Q: The target is an ACT domain-containing protein from Pseudonocardiaceae, and the binder is an antibody Fv. How does the starting design sit on it?

Target: MTSTLEAPADRRPARPAERDLVAQRGVTAHVSGGLDGTLRVVAMLRGRMYRVHDLTVEVRDGVVESRISATVSLTSAQADLLLERLRRMPAVVSADHG

Starting design: VH: QVQLQQPGAELVKPGTSMKLSCKASGYNFTSSQMHWVKQRPGQGLEWIGMIFAYSGAAKYNENFKSKATLTVDKSSSTAYMQFSSLTSEDSAVYYCVRMPDYGYGSPYANNYWGQGTTLTVSS VL: DIVLTQSPASLAVSLGQRATISCRASESLYLLGDSDLHWYQQKPGQPPKLLIFRASNLQSGIPVRFSGSGSRTDFTLTINPVEADDVATYYCHQYDETPLTFGSGTKLEIK

The predicted pose of the binder on its target:
């Protein structure tokens, strides 16, 4: 499957105006520790006053990772910072855009 | 009863690589994180990194990324830290520390430290 | 990275008196209204032993003469009264973000 033959491999930076815009942006984190790990992530979002518009949580039993998806009002830079904050949380296995 | 079994001492030559073990018992190994901590003689404590026992995903202190690799063997409930190219600065006591996942109230109330492995890197 | 600054580096206290150890975080340790600041005791040749978790919660099996207080950036471990068995080095530790960090330690002695 080689259908993606467009645009250069490295991503162009967003135009200054677009990078400065507050927009609804998605992030997804995979979290250990069931409901308690999930609570830690939600608490960080609240404690740092992120404006969350949509929050979906799929708690998994036992040792399986839970998944948290959030839609948050952020600039591009703020979204990158949120992902770094998530990745630094001990309970967070991984976090990415989307 | 939780136990973390580490070899008491290891003596190795500079430039070699080796793997330190931490065998866990008395709890569900895959429901915890395993952390590793370095302590040089007469010095404080340095966090090396952690590994999620279920997925095998690991996180590292940047200062140790090129030195240490963390792994687990779920079938034997054993965590490992592998060193690359040892130097005398790696001589220290290395602790494994079981930290429960956030799933049962207060994870810090149930953490456990191994007795530590004293690693001596000497020619 | 969150830096934990402990003071004093060493402390000599008479038996039966109060010992007070301070830990200051370079960033606020604030989540769910609790701080992920913990206190450990370490005696020579032994691993660290958890005393206090989340700033003020006494670990099971630890005598009530150990107590913790503080929030956000300023934390205190208090030992009252000090007993001979308390000769050790004490470390604060944060579990709020990686890399996890420890204070530099406070050595308690009996004078």

A: The structures and the effects on binding all come from computation, not experiment. Numbering is sequential along each chain; binder residues carry VH or VL, and all others are the target's.

The target loop around P90 is held by VH Q33, VH M50, VH F52, VH K59 and VL CDR3, which also meets helical R88. VH CDR3 lies against G33 and D36, while VH Y54 reaches V63 and V64. VL CDR1 covers the helix bearing R40, which forms a salt bridge with VL D36. This design is the reference until a variant beats it and takes its place.

Q: What does VH G103P do?

A: The glycine makes a backbone hydrogen bond with target G33. Computed binding stays about the same. Proline has no amide hydrogen to donate and only grazes G33 and D36, so the bond appears dispensable.

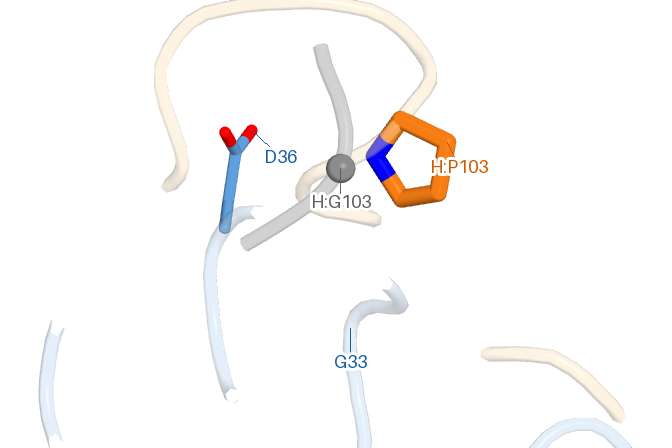
VH G103P beside target G33 and D36, with the old residue gray, the new one orange and the target blue. In every panel, a dashed line is a polar contact in that particular model; only those that persist from model to model count as bonds in the text.

Q: And VH F52M + VL T98Q?

A: The phenylalanine rests against S32, A91, V92 and V93; the threonine touches R88 and P90 and hydrogen-bonds to the R88 backbone. The pair is computed to be unfavorable. Methionine retains just S32 and V93, glutamine keeps the main-chain bond but loses the side-chain one, and VH M50 leaves P90. Either swap could be responsible.

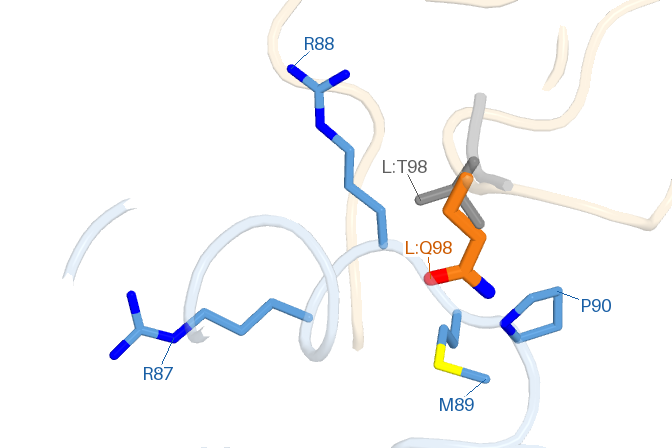
VL T98Q with target R87, R88, M89 and P90.

Q: What about VH F52V alone?

A: This removes the ring lying between S32 and the A91 to V93 stretch. Computed binding goes down. Valine only brushes S32 and V93, and VL L32 shifts off L39 and A43. A new hydrogen bond from VH Q33 to S32 apparently cannot offset the lost packing.

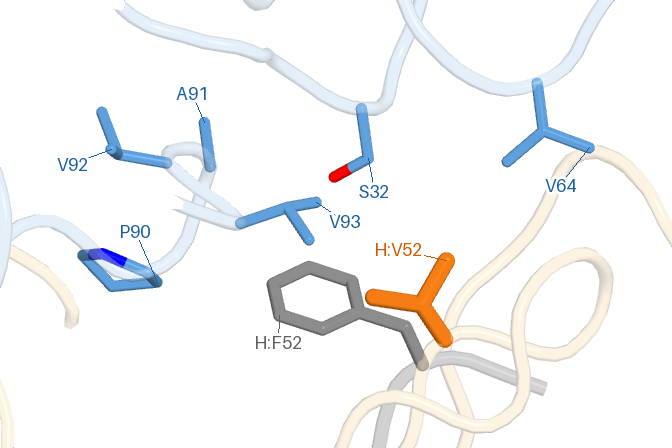
VH F52V among target S32, V64 and P90 through V93.

Q: How does VH G103R + VL T98Q fare?

A: The glycine bonds to the backbone of G33, and the threonine to that of R88. This variant comes out behind in the prediction. Arginine leans on D36, glutamine again lacks the side-chain bond, and VH M50 again loses P90. Suspicion falls on the recurring VL swap, though it is not isolated.

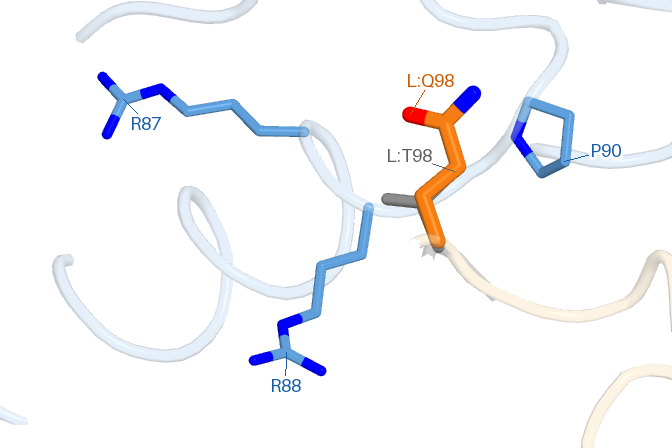
VL T98Q next to target R87, R88 and P90.

Q: And VH G103K + VL R54Q?

A: Besides the glycine bonded to G33, this replaces an arginine close to the like-charged target R40. The prediction is essentially unchanged. Lysine finds no stable partner, and glutamine hardly reaches R40. Relief of repulsion may balance a small loss, or neither swap may matter much.

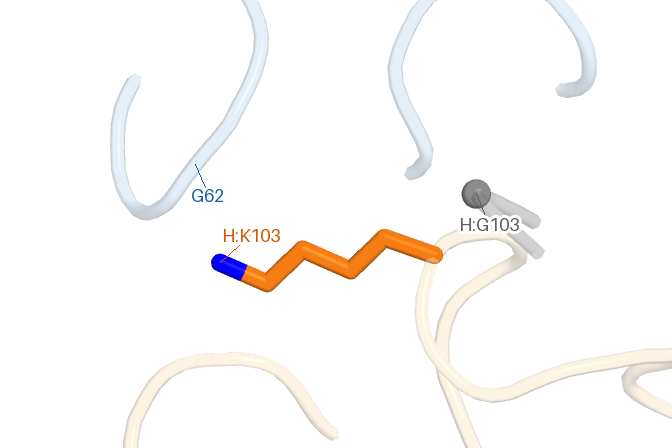
VH G103K and target G62, with the old binder overlaid on the new pose.

Q: What happens with VH F52N?

A: The ring covers S32 and the nonpolar A91, V92 and V93. Computed binding goes down sharply. Asparagine makes only glancing contact with S32 and V93, and VH Y102 loses A91. A short polar amide is probably a poor cover for this largely hydrophobic patch.

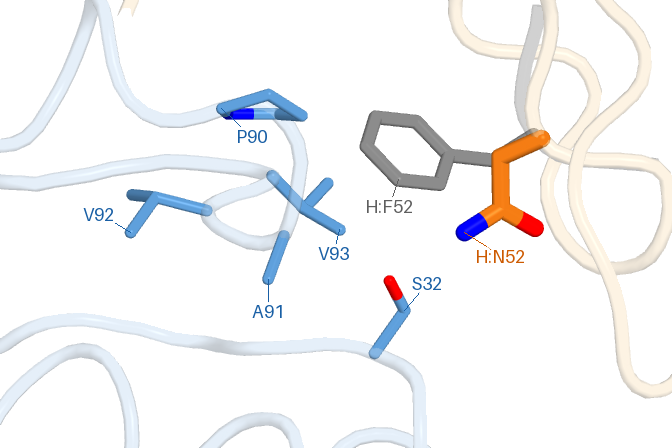
VH F52N facing target S32 and P90 through V93.

Q: What about VH F52H + VL L31N?

A: The phenylalanine sits on that same patch, and the leucine against R40, A43 and M44. The pair comes out level in the prediction. Histidine touches A91 and V93 and hydrogen-bonds to S32 and the P90 backbone. Asparagine only skims A43, while VL Y30 picks up G47 and R48. These gains plausibly make up for the lost packing.

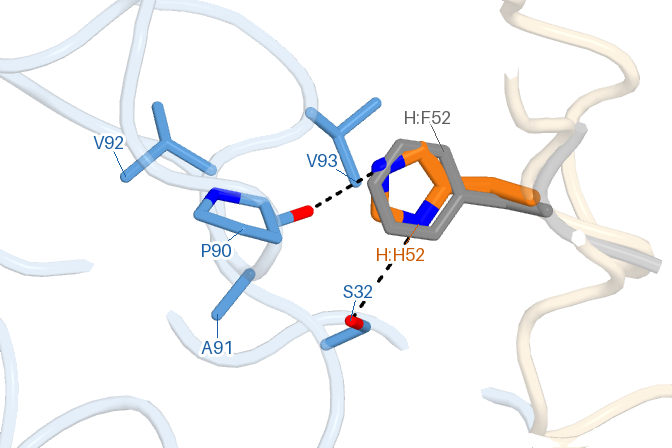
VH F52H with target S32 and P90 through V93.

Q: How does VH Y102N do?

A: The tyrosine lies against D36, R40 and A91. Computed binding holds steady. Asparagine gives up those contacts for a faint one with G33, suggesting that this ring contributes less than its size implies.

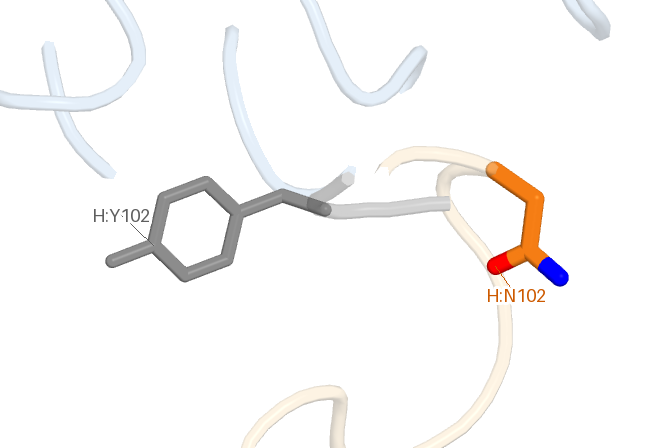
VH Y102N, with the old binder overlaid on the new pose and no target residue near enough to draw.

Q: And VH F52P + VL D96M?

A: The phenylalanine spans S32 and A91 to V93, whereas the aspartate just grazes R88, M89 and P90. Together the swaps are computed to be neutral. Proline keeps V93, and methionine stays at the fringe. VH Q33 gains a bond to S32 and VL Y95 meets R40, perhaps compensating for packing lost by the ring, VH M50 and VH Y102.

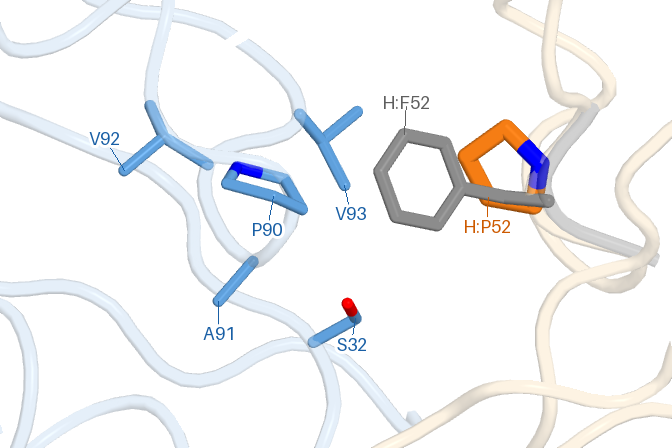
VH F52P near target S32 and P90 through V93.

Q: What does VH F52P + VH D101E give?

A: Along with the same ring, this replaces an aspartate resting on G33. It comes out far behind in the prediction. Proline again keeps V93, but glutamate has no lasting contact. The longer acid may fit poorly, or VL D96M may have been cushioning the proline; the two pairs cannot settle which.

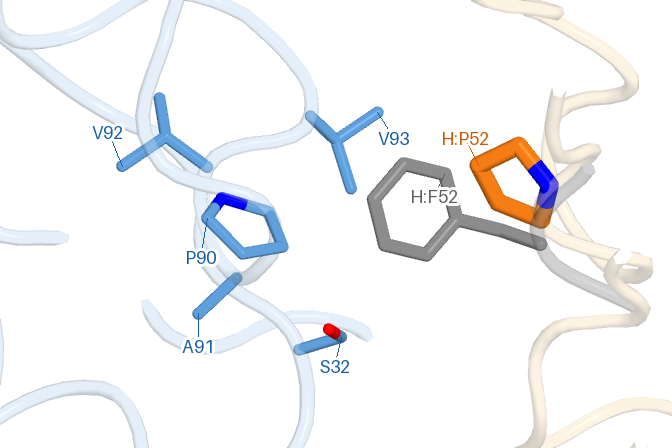
VH F52P alongside target S32 and P90 through V93.

Q: What about VH A53P?

A: The alanine has no steady contact with the target. The swap is computed to be favorable, and this variant becomes the reference. Proline makes no steady contact either, but VH Y54 now lies against E65 and VH S55 hydrogen-bonds to it. Because proline restricts the backbone, it may hold VH CDR2 in a shape that suits the target.

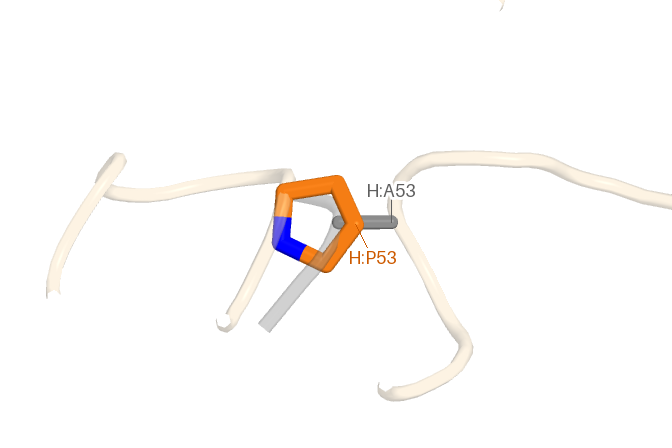
VH A53P, with no target residue close enough to show.

Q: How does VH Y104L compare?

A: In the new reference, this tyrosine touches L39. Computed binding hardly moves. Leucine settles against R40 instead, and VH T30 reaches V63, so one modest contact seems to stand in for another.

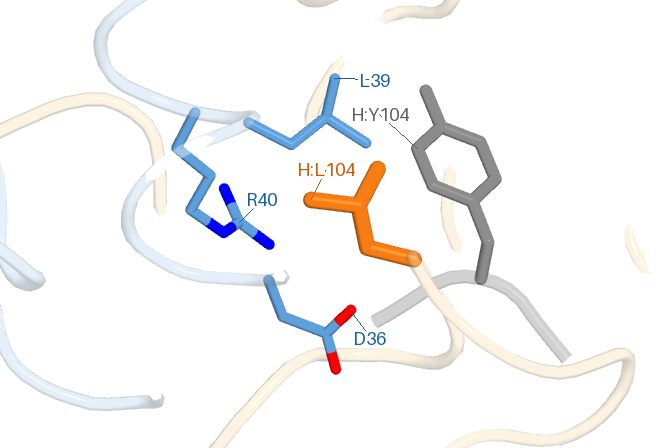
VH Y104L with target D36, L39 and R40.

Q: And VL T98D?

A: The threonine touches P90 and holds the R88 backbone through both its main chain and its hydroxyl. Computed binding goes down. Aspartate still bonds to R88 through its main chain, and VL D1 gains a salt bridge there. However, the hydroxyl bond and P90 contact disappear, and VH CDR2 loses packing. Threonine's close fit probably matters more than an added charge near R88.

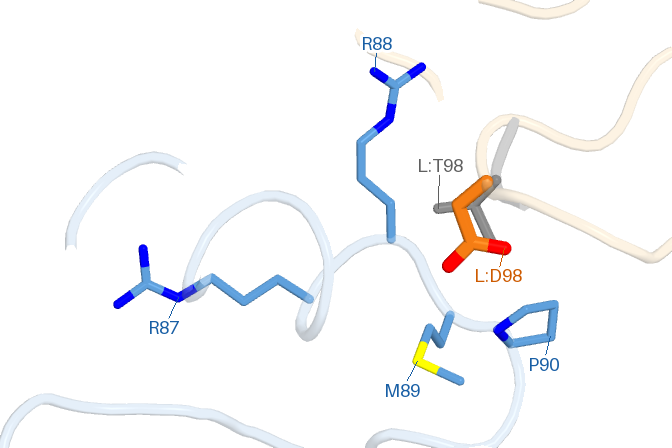
VL T98D beside target R87 through P90.

Q: What does VH K59Y do?

A: The lysine hydrogen-bonds to the backbone of R87, M89 and V92. The swap is computed to be strongly unfavorable. Tyrosine bonds only to the V93 backbone. A flexible chain tipped with a positive amine can serve a cluster of carbonyl oxygens, which a rigid phenol likely cannot.

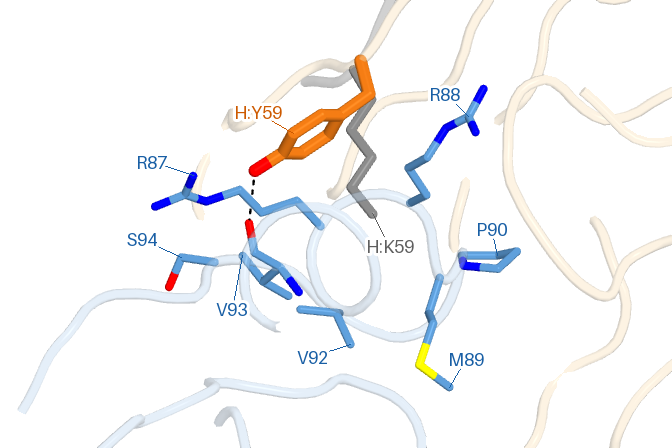
VH K59Y amid target R87 through P90 and V92 through S94.

Q: What about VH Y54S + VH G103K?

A: Here the tyrosine rests on V64 and E65, while the glycine scarcely meets D36. The variant comes out behind in the prediction. Serine only brushes V63, lysine does the same at D36, and VH S55 loses its bond to E65. A looser hold on that target loop may contribute, but neither swap is tested alone.

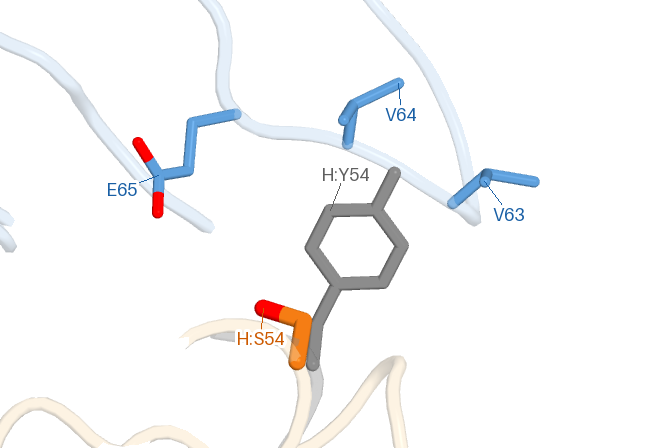
VH Y54S opposite target V63, V64 and E65.

Q: How does VL Y95D + VL D96Y fare?

A: The tyrosine lies on P90, and the aspartate skims R88, M89 and P90. Computed binding goes up, so both swaps join the reference. Each new residue only grazes P90, while VL L32 gains contact with R40. A subtle resettling of the VL loops is possible, but the contacts do not really explain the gain.

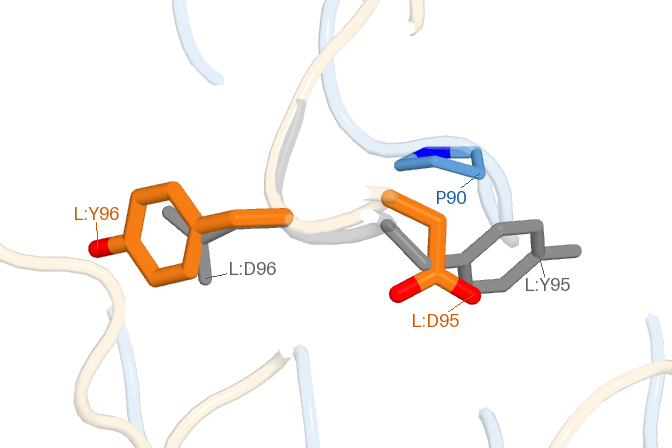
VL Y95D + VL D96Y near target P90.

Q: And VH F52G?

A: The ring now covers S32, V92 and V93. Removing it is computed to be unfavorable. Glycine hardly reaches E65 and V93. VH Q33 moves against S32 and V93, but seemingly fills the gap only in part, and VL contacts with A43 and R88 loosen.

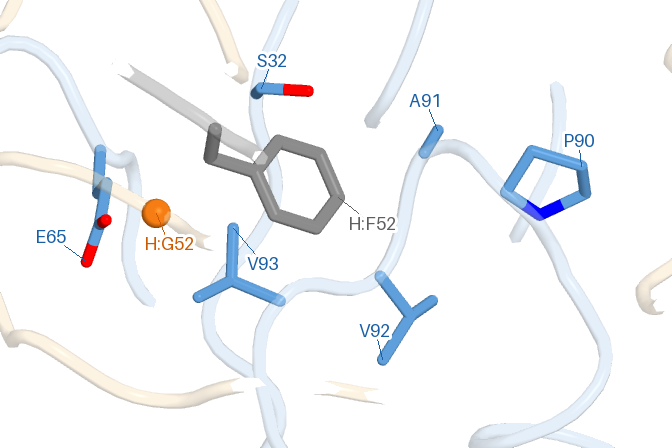
VH F52G with target S32, E65 and P90 through V93.

Q: What happens with VH Y54S + VH Y102F?

A: VH Y54 touches V63 and V64, and VH Y102 touches D36. The prediction is about even, so the reference stands. Serine keeps V63, phenylalanine has no stable contact, and the bond from VH S55 to E65 disappears. In this setting, neither tyrosine nor that bond looks essential.

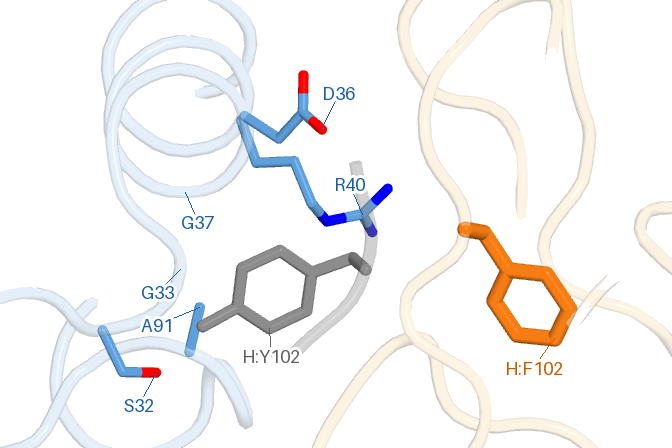
VH Y102F among target S32, G33, D36, G37, R40 and A91.

Q: Which design is best overall?

A: The one carrying VH A53P + VL Y95D + VL D96Y. It comes out ahead of the start in the prediction, with a confidently modelled interface.

Final design: VH: QVQLQQPGAELVKPGTSMKLSCKASGYNFTSSQMHWVKQRPGQGLEWIGMIFPYSGAAKYNENFKSKATLTVDKSSSTAYMQFSSLTSEDSAVYYCVRMPDYGYGSPYANNYWGQGTTLTVSS VL: DIVLTQSPASLAVSLGQRATISCRASESLYLLGDSDLHWYQQKPGQPPKLLIFRASNLQSGIPVRFSGSGSRTDFTLTINPVEADDVATYYCHQDYETPLTFGSGTKLEIK

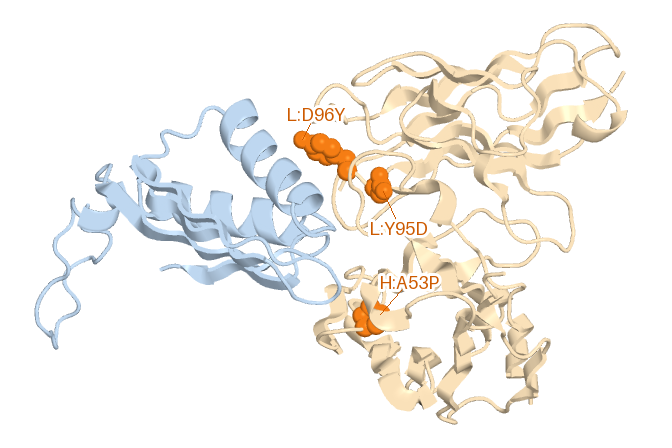
The final complex, with the target pale blue, the binder pale orange and the side chains changed from the start as orange spheres.

Q: What does this target want from a binder?

A: The predictions favor a firm hold on the target stretch from R87 to V93, much of it through backbone hydrogen bonds. That means keeping the amine of VH K59 among the carbonyls and the small hydroxyl side chain of VL T98 beside R88. They also favor the ring of VH F52 over S32, V92 and V93; histidine and proline draw level there only in particular pairs. The VL D36 salt bridge to R40 and the VH Q33 bond to P90 persist, though no swap tests them.

The computed gains come from residues with little direct contact: proline at VH 53, and aspartate at VL 95 together with tyrosine at VL 96. VH positions 102 to 104 tolerate several swaps without benefit. The predictions argue against tyrosine at VH 59, against valine, glycine and especially asparagine at VH 52, and against aspartate, and possibly glutamine, at VL 98.